# Substitutions in a minibinder against TFB5

The target is general transcription and DNA repair factor IIH subunit TFB5 from Cucurbita.

Target sequence: MVNAIKGLFISCDIPMGQFIINYNASLPASHRFIIHILDNTHMFVQPNVADMIRNAMSEFRDQNSYEKPT

Starting binder sequence: SSPEDEAELLNLILNVKTAVVKENGGKLISIDVMAAKIKKKLQRGVDRIAKRKGKKAKVTVTPDKKDNIIEITVEV

Computed backbone of the complex, before any changes:
């Protein structure tokens, strides 16, 4: 029994925001997790994807960092 | 809870976030300061809703500097 609204406000830079928006758009409608997009740097997402989104953001951050020296 | 109650709370959360972003007008703001501003505005609005329904409310706003995420929970 839960009388609650839960979610994650993500505040990020533009490249990360575009990544999250594109990732969400790549999913079937039933799997999409973004509740609201204020702008490319501010969005509210479902809490059940907290682990998934944190991992995806970390991986995106690492990949951009790794690819830069080439 | 009813769909109308959930929608009212969600709209409050979104309006508070929009107001906080608008107040800072593109100025550099730390995630901790943003979370504090959201907490203050959100607590006021949720308390008003909870009193109207004869209930108590709990608002948790937790910044995560590592990932630049603000976790929000509203319980009524």
């Amino acid at each position: 029994m839960v009388n609650a609204i839960k979610g994650l406000f993500i505040s990020c830079d533009i490249p990360m925001g575009q990544f999250i928006i594109n990732y969400n758009a790549s999913l079937p409608a039933s799997h999409r997790f973004i509740i609201h997009i204020l702008d490319n740097t501010h969005m509210f997402v479902q809490p059940n994807v907290a682990d998934m989104i944190r991992n995806a953001m970390s991986e995106f951050r690492d990949q951009n960092s790794y690819e830069k020296p080439t | 809870s009813s769909p109308e109650d959930e929608a009212e709370l969600l709209n409050l959360i979104l309006n508070v976030k929009t107001a906080v972003v608008k107040e800072n007008g593109g100025k550099l703001i730390s995630i901790d300061v943003m979370a504090a501003k959201i907490k203050k505005k959100l607590q006021r609005g949720v308390d008003r809703i909870a009193k109207r329904k004869g209930k108590k409310a709990k608002v948790t706003v937790t910044p995560d500097k590592k990932d630049n995420i603000i976790e929000i929970t509203v319980e009524v």

All structures and outcomes here are computed predictions, and none has been tested by experiment.

(1) According to the prediction, the mutant carrying Leu14Val, Asp64Gly and Glu71Asp binds the target worse than the starting design. In the binder's first helix, Leu14 touches target His36 and Phe44, whereas the shorter valine reaches only His36. Glycine at 64, in the first strand, gives up a salt bridge to target Arg54, while Asp71 in the second strand still meets target Leu8. Binder Val21 also loses target Leu38. Both thinner packing and the missing charge pair may contribute.

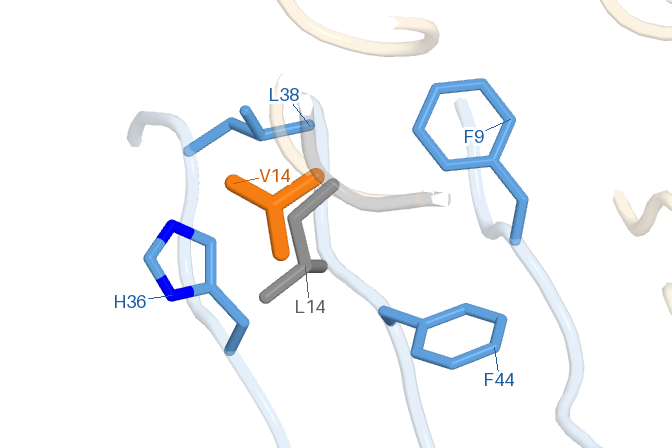
Leu14Val near target Phe9, His36, Leu38 and Phe44, with the old side chain in gray, the new one in orange and target residues in blue. These views use one predicted model apiece and draw its polar contacts as dashes; the text follows the consensus of the predictions, so the two can differ.

(2) With Ser1Pro, Lys55Phe and Val74Ala, the binder is predicted to grip the target far worse than the starting design. Originally, binder Ser1 touches target Asn3, the backbone of second-strand Val74 hydrogen bonds to that of target Ile5, and loop residue Lys55 has no lasting contact. The mutant cannot be placed reliably on the target, so its contacts offer no explanation.

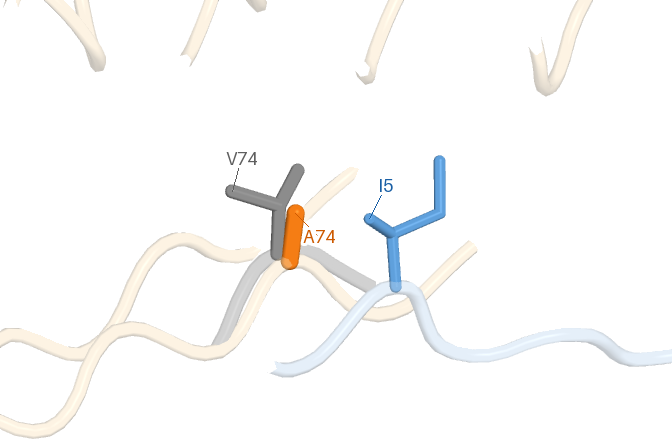
Val74Ala beside target Ile5.

(3) The combination of Ile13Leu, Ile49Leu and Asp64Asn is predicted to reduce affinity sharply compared with the starting design. Ile13 in the first helix originally lies against target Ile5 and Phe44, while Ile49 in the second helix makes no consistent contact. Neutral asparagine cannot reproduce the salt bridge from Asp64 to target Arg54. That loss may matter, but with no dependable bound structure the cause remains open.

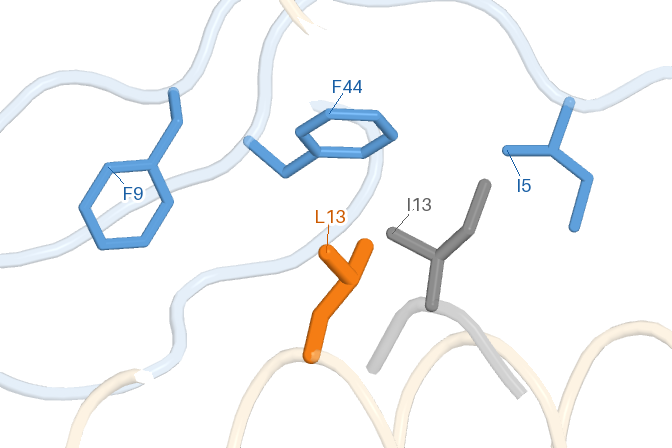
Ile13Leu with target Ile5, Phe9 and Phe44.

(4) In the model, the Glu75Leu mutant seems to bind more strongly than the starting design. Both side chains rest against target Ala4 from the binder's second strand. A nonpolar leucine may suit that methyl group better than a charged glutamate does, although the contact itself is unchanged. This mutant becomes the best design so far.

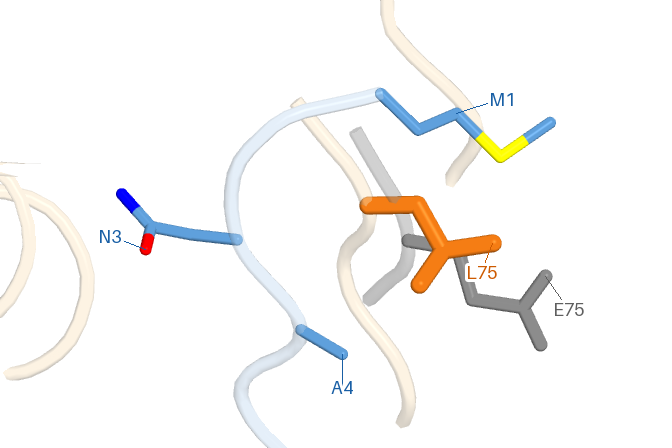
Glu75Leu with target Met1, Asn3 and Ala4.

(5) The Ser1Glu, Val21Ile and Val74Ile mutant binds far worse than the best design so far, according to the prediction. Binder Ser1 touches target Val2 and hydrogen bonds to Asn3, whereas glutamate only grazes Asn3. In the first helix, Ile21 keeps target His42 but loses Leu38, and Ile74 retains the backbone bond to target Ile5. Binder Lys17 gains target Leu38, but binder Ile13, Thr18 and Ile38 lose target Ile5, Leu38 and Phe9, respectively. The added bulk may shift the helices, though no single substitution can be blamed.

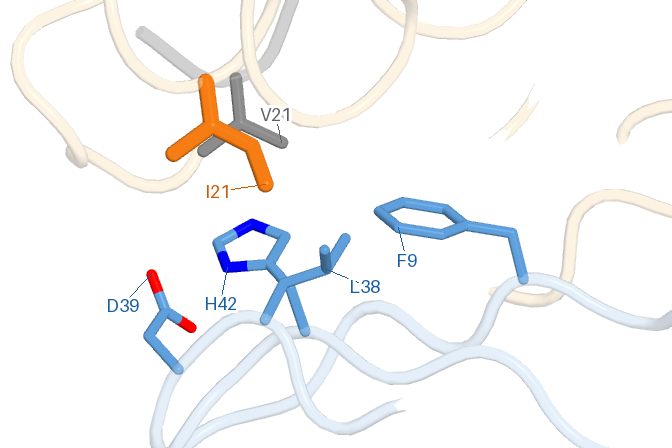
Val21Ile with target Phe9, Leu38, Asp39 and His42.

(6) With Ile13Leu, Leu14Asn and Thr73Leu, the binder's modelled grip is weaker than that of the best design so far. Leu13 keeps target Phe44 but loses Ile5, and polar Asn14 leaves Phe44 and only brushes target His36 and Leu38. In the second strand, Leu73 meets target Lys6 as threonine does. Binder Ser1 and Glu6 also lose target Asn3 and Ile5. Poorer nonpolar coverage by the first helix is a plausible cause.

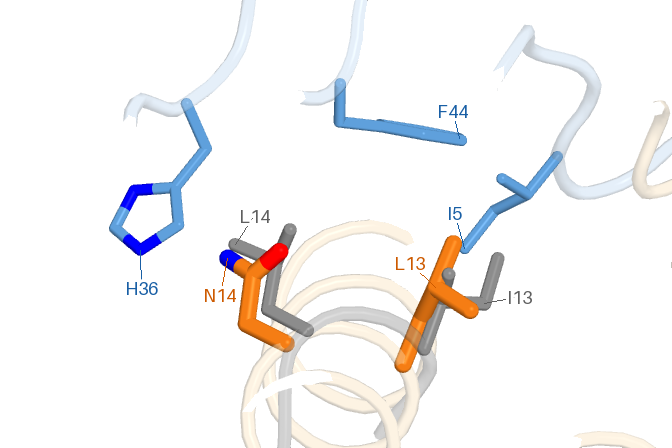
Ile13Leu and Leu14Asn with target Ile5, His36 and Phe44.

(7) Leu14Met, compared with the best design so far, is predicted to reduce affinity. Methionine keeps the contacts with target His36 and Phe44, while binder Ser1 loses its hydrogen bond to target Asn3. The local contacts do not explain the decline, though branched leucine may fit better than a flexible chain.

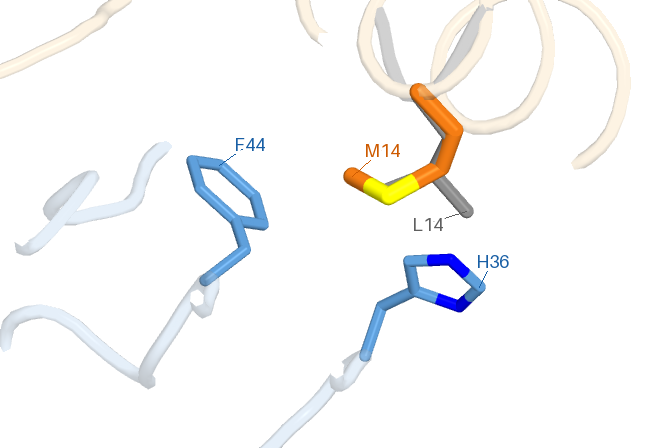
Leu14Met with target His36 and Phe44.

(8) The Ile13Met mutant appears in the prediction to bind less strongly than the best design so far. Methionine still reaches target Ile5 and Phe44, but binder Thr18, further along the helix, loses target Leu38. Nonpolar character alone seems insufficient here, and isoleucine's compact shape may help seat the helix.

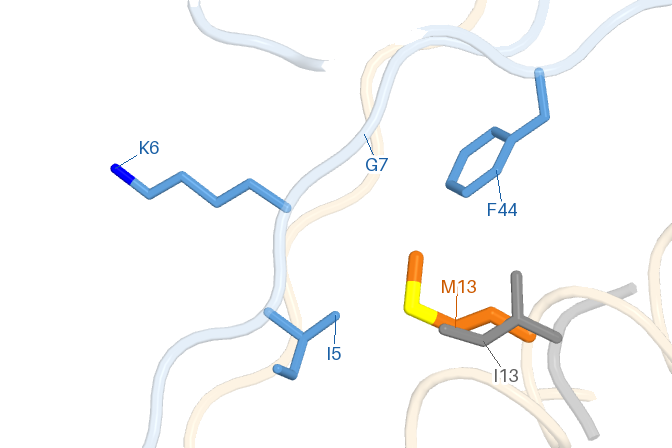
Ile13Met with target Ile5, Lys6, Gly7 and Phe44.

(9) According to the prediction, the Ile69Tyr mutant binds far worse than the best design so far. Second-strand Ile69 nestles against target Leu8, Ile10 and Arg54. Tyrosine keeps Leu8 and Ile10 but loses Arg54, and the salt bridge from binder Asp64 to that arginine disappears. Binder Ser1 and Glu6 also lose contacts, although Lys17 gains target Leu38. The aromatic ring is probably too large for this junction of the target's strand and helix.

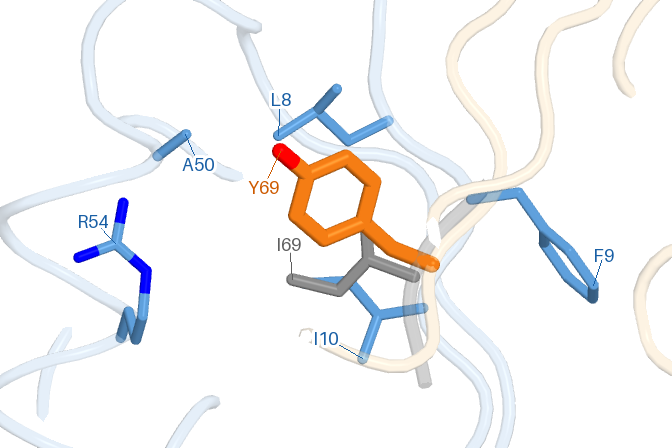
Ile69Tyr with target Leu8, Phe9, Ile10, Ala50 and Arg54.

(10) With Asp67Tyr, Ile72Asp and Val74Met, the binder is expected to grip far worse than the best design so far. Loop residue Tyr67 touches target Arg54 without the former salt bridge. Second-strand Asp72 keeps its backbone bond to target Gly7 and adds a hydrogen bond there, but abandons target Phe44. Met74 keeps its backbone bond and adds packing against target Ile5. Binder Leu10, Ile38 and Ile69 each lose packing. A carboxylate in nonpolar surroundings and the missing salt bridge could both outweigh the new contacts.

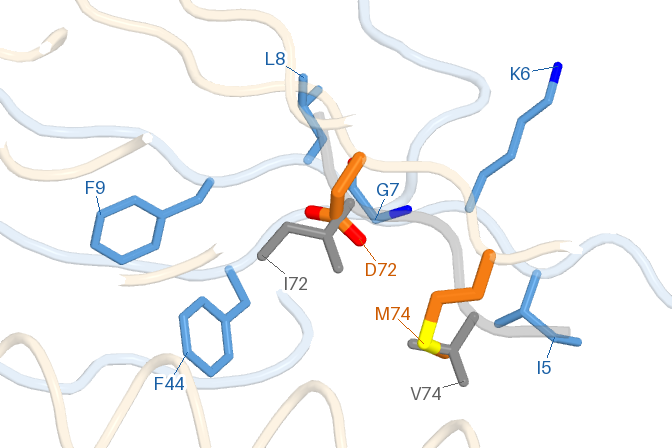
Ile72Asp and Val74Met with target Ile5 through Phe9 and Phe44.

(11) Together, Ser1Glu, Met34Leu and Val74Ile are predicted to reduce affinity greatly relative to the best design so far. Glu1 trades target Val2 and Asn3 for packing and a backbone bond with target Met1. Second-helix Leu34 keeps target Phe9 and Ile74 keeps its bond to target Ile5, but binder Thr18 and Val21 lose target Leu38. Mutant 5 shares Ser1Glu and Val74Ile, which casts suspicion on this pair without separating them.

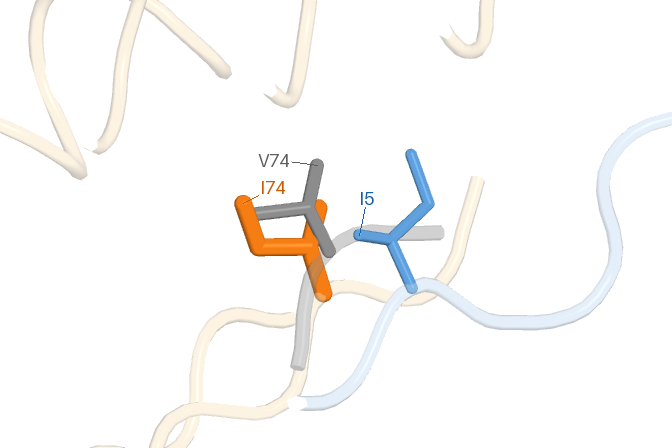
Val74Ile beside target Ile5.

(12) The Ile70Tyr mutant seems, as modelled, to bind less strongly than the best design so far. This second-strand position keeps both its backbone bond and its packing with target Phe9. Nearby, binder Asn68 and Ile69 gain packing with target Ser11 and Met57, while binder Ser1 and Glu6 lose target Asn3 and Ile5. The larger ring may tilt the binder toward one end of the interface.

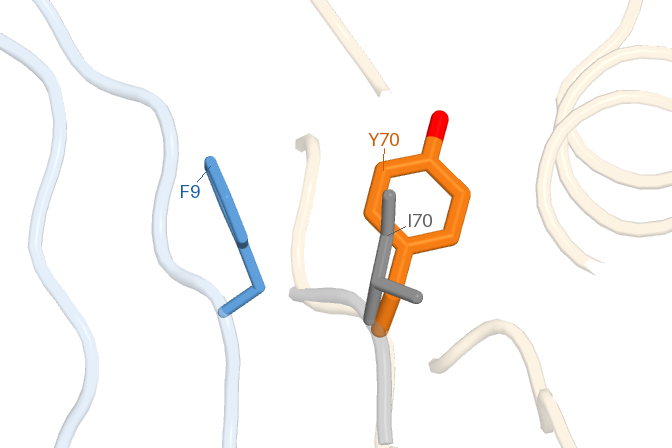
Ile70Tyr beside target Phe9.

(13) According to the prediction, the Lys17Leu, Leu75Glu and Val76Ile mutant binds far better than the best design so far. In the first helix, Lys17 touches target Phe9 and Phe44 and hydrogen bonds to His36. Leucine drops that bond, keeps both rings and adds target Leu38, which binder Thr18 and Val21 release. Position 75 returns to glutamate and moves from target Ala4 to Met1. Terminal Ile76 keeps the backbone bond to target Asn3 but not to Val2, and binder Ser1 loses its hydrogen bond to Asn3. Replacing a charge with leucine in a hydrophobic patch is a plausible source of the gain, but its effect is not isolated. All three substitutions are carried forward.

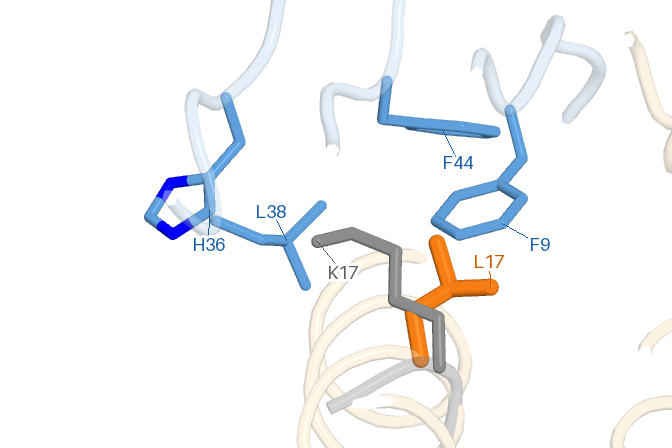
Lys17Leu with target Phe9, His36, Leu38 and Phe44.

(14) With Ser1Asp, the binder is predicted to grip worse than the best design so far. Serine hydrogen bonds to the backbone of target Val2 and touches Asn3, whereas aspartate makes no persistent contact. A charged side chain may prefer solvent to this edge of the target.

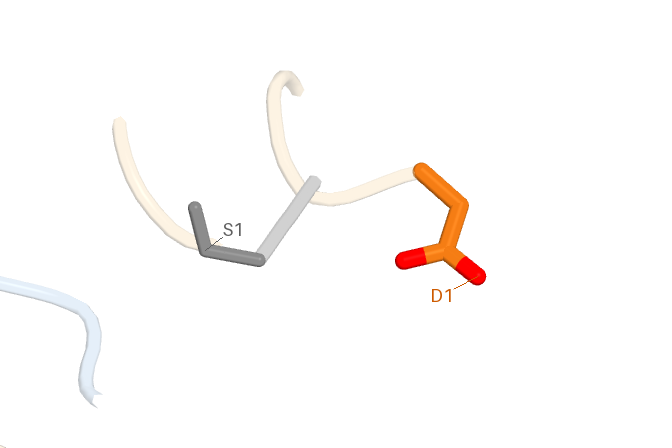
Ser1Asp, with the old binder laid onto the new pose and no target residue close enough to draw.

(15) Leu10Gln is predicted to roughly preserve the affinity of the best design so far. First-helix Leu10 lies against target Ile35 and Phe44, while glutamine only skims Ile35, and binder Ile72 also loses Phe44. These contacts appear dispensable in this setting. The substitution is not kept.

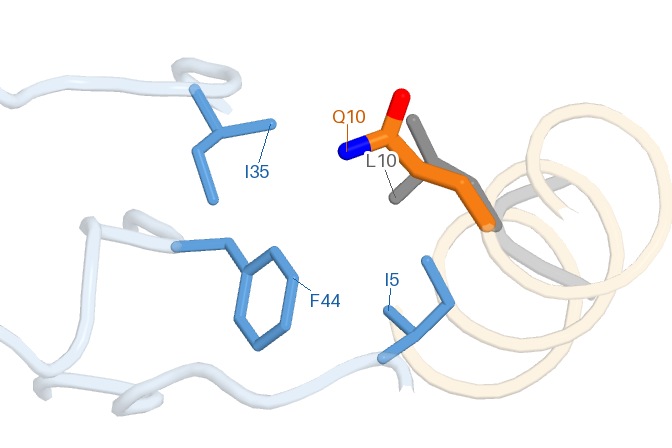
Leu10Gln with target Ile5, Ile35 and Phe44.

(16) In the model, the Gln43Arg mutant seems to bind about as strongly as the best design so far. Neither side chain engages the target from this second-helix position, which probably explains the tolerance. Elsewhere, binder Glu75 gains target Val2 and Ser1 loses target Asn3. Gln43 is retained.

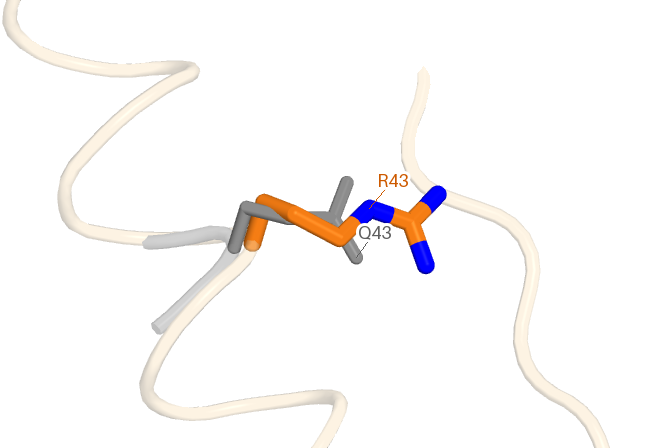
Gln43Arg, with no target residue close enough to draw.

(17) According to the prediction, the Leu28Pro mutant binds much like the best design so far. This binder loop position has no stable target contact with either residue, and the loop apparently accommodates proline's restricted backbone. Leu28 stays.

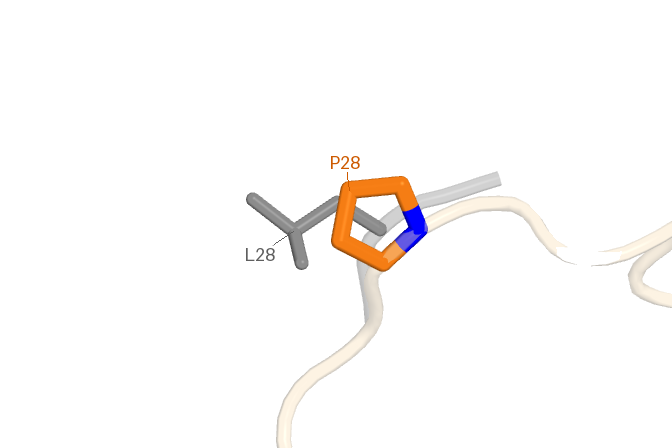
Leu28Pro, with no target residue near enough to show.

(18) With Leu17Met, the binder's computed grip is about the same as that of the best design so far. Methionine covers target Phe9, Leu38 and Phe44 as leucine does, and binder Ser1 regains a hydrogen bond to target Asn3. The patch appears to accept either nonpolar side chain. Leu17 is retained.

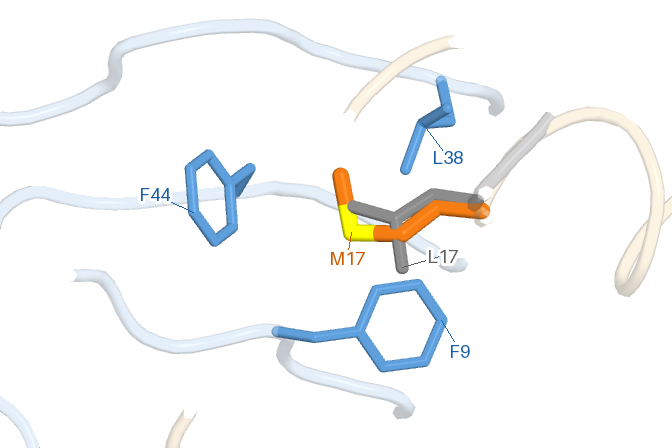
Leu17Met with target Phe9, Leu38 and Phe44.

The best design overall is mutant 13, which is predicted to bind far better than the starting design and has a confidently modelled interface. Because position 75 reverts, it differs from the start only by Lys17Leu and Val76Ile.

Final binder sequence: SSPEDEAELLNLILNVLTAVVKENGGKLISIDVMAAKIKKKLQRGVDRIAKRKGKKAKVTVTPDKKDNIIEITVEI

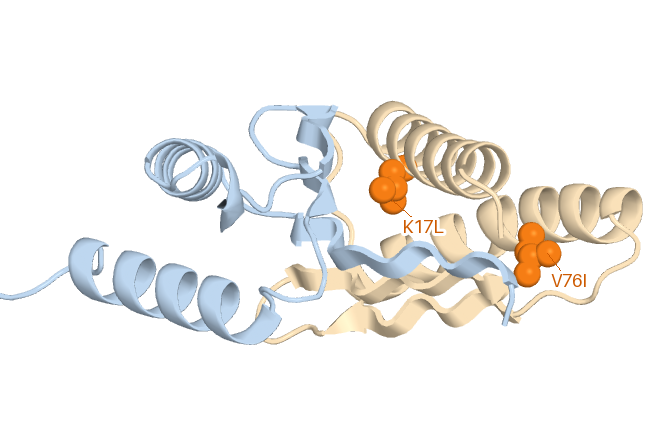
The final complex, with the target in pale blue, the binder in pale orange and side chains that differ from the start as orange spheres.

The predictions favor a binder that pairs a strand with the target's N-terminal strand and covers the adjoining nonpolar face with helices. Binder Asn68, Ile70, Ile72, Val74 and Ile76 make backbone hydrogen bonds to target Ser11, Phe9, Gly7, Ile5 and Asn3, respectively. In the first helix, the favored residues are isoleucine at 13 against target Ile5 and Phe44, leucine at 14 against His36 and Phe44, and leucine or methionine at 17 against Phe9, Leu38 and Phe44. Binder Val21, Met34 and Ile38 add nonpolar cover around target Phe9. Target Arg54 is met by binder Ile69 and by salt bridges from Asp64, Asp67 and Glu71.

The predictions disfavor tyrosine at binder positions 69 and 70, methionine at 13 and 14, and aspartate in place of Ser1. Combined mutants also argue, less directly, against removing the acids at 64 and 67, placing a charge at 72 or replacing Val74. Positions 10, 28 and 43 tolerate the substitutions tried, whereas the center of the interface favors closely fitting aliphatic side chains.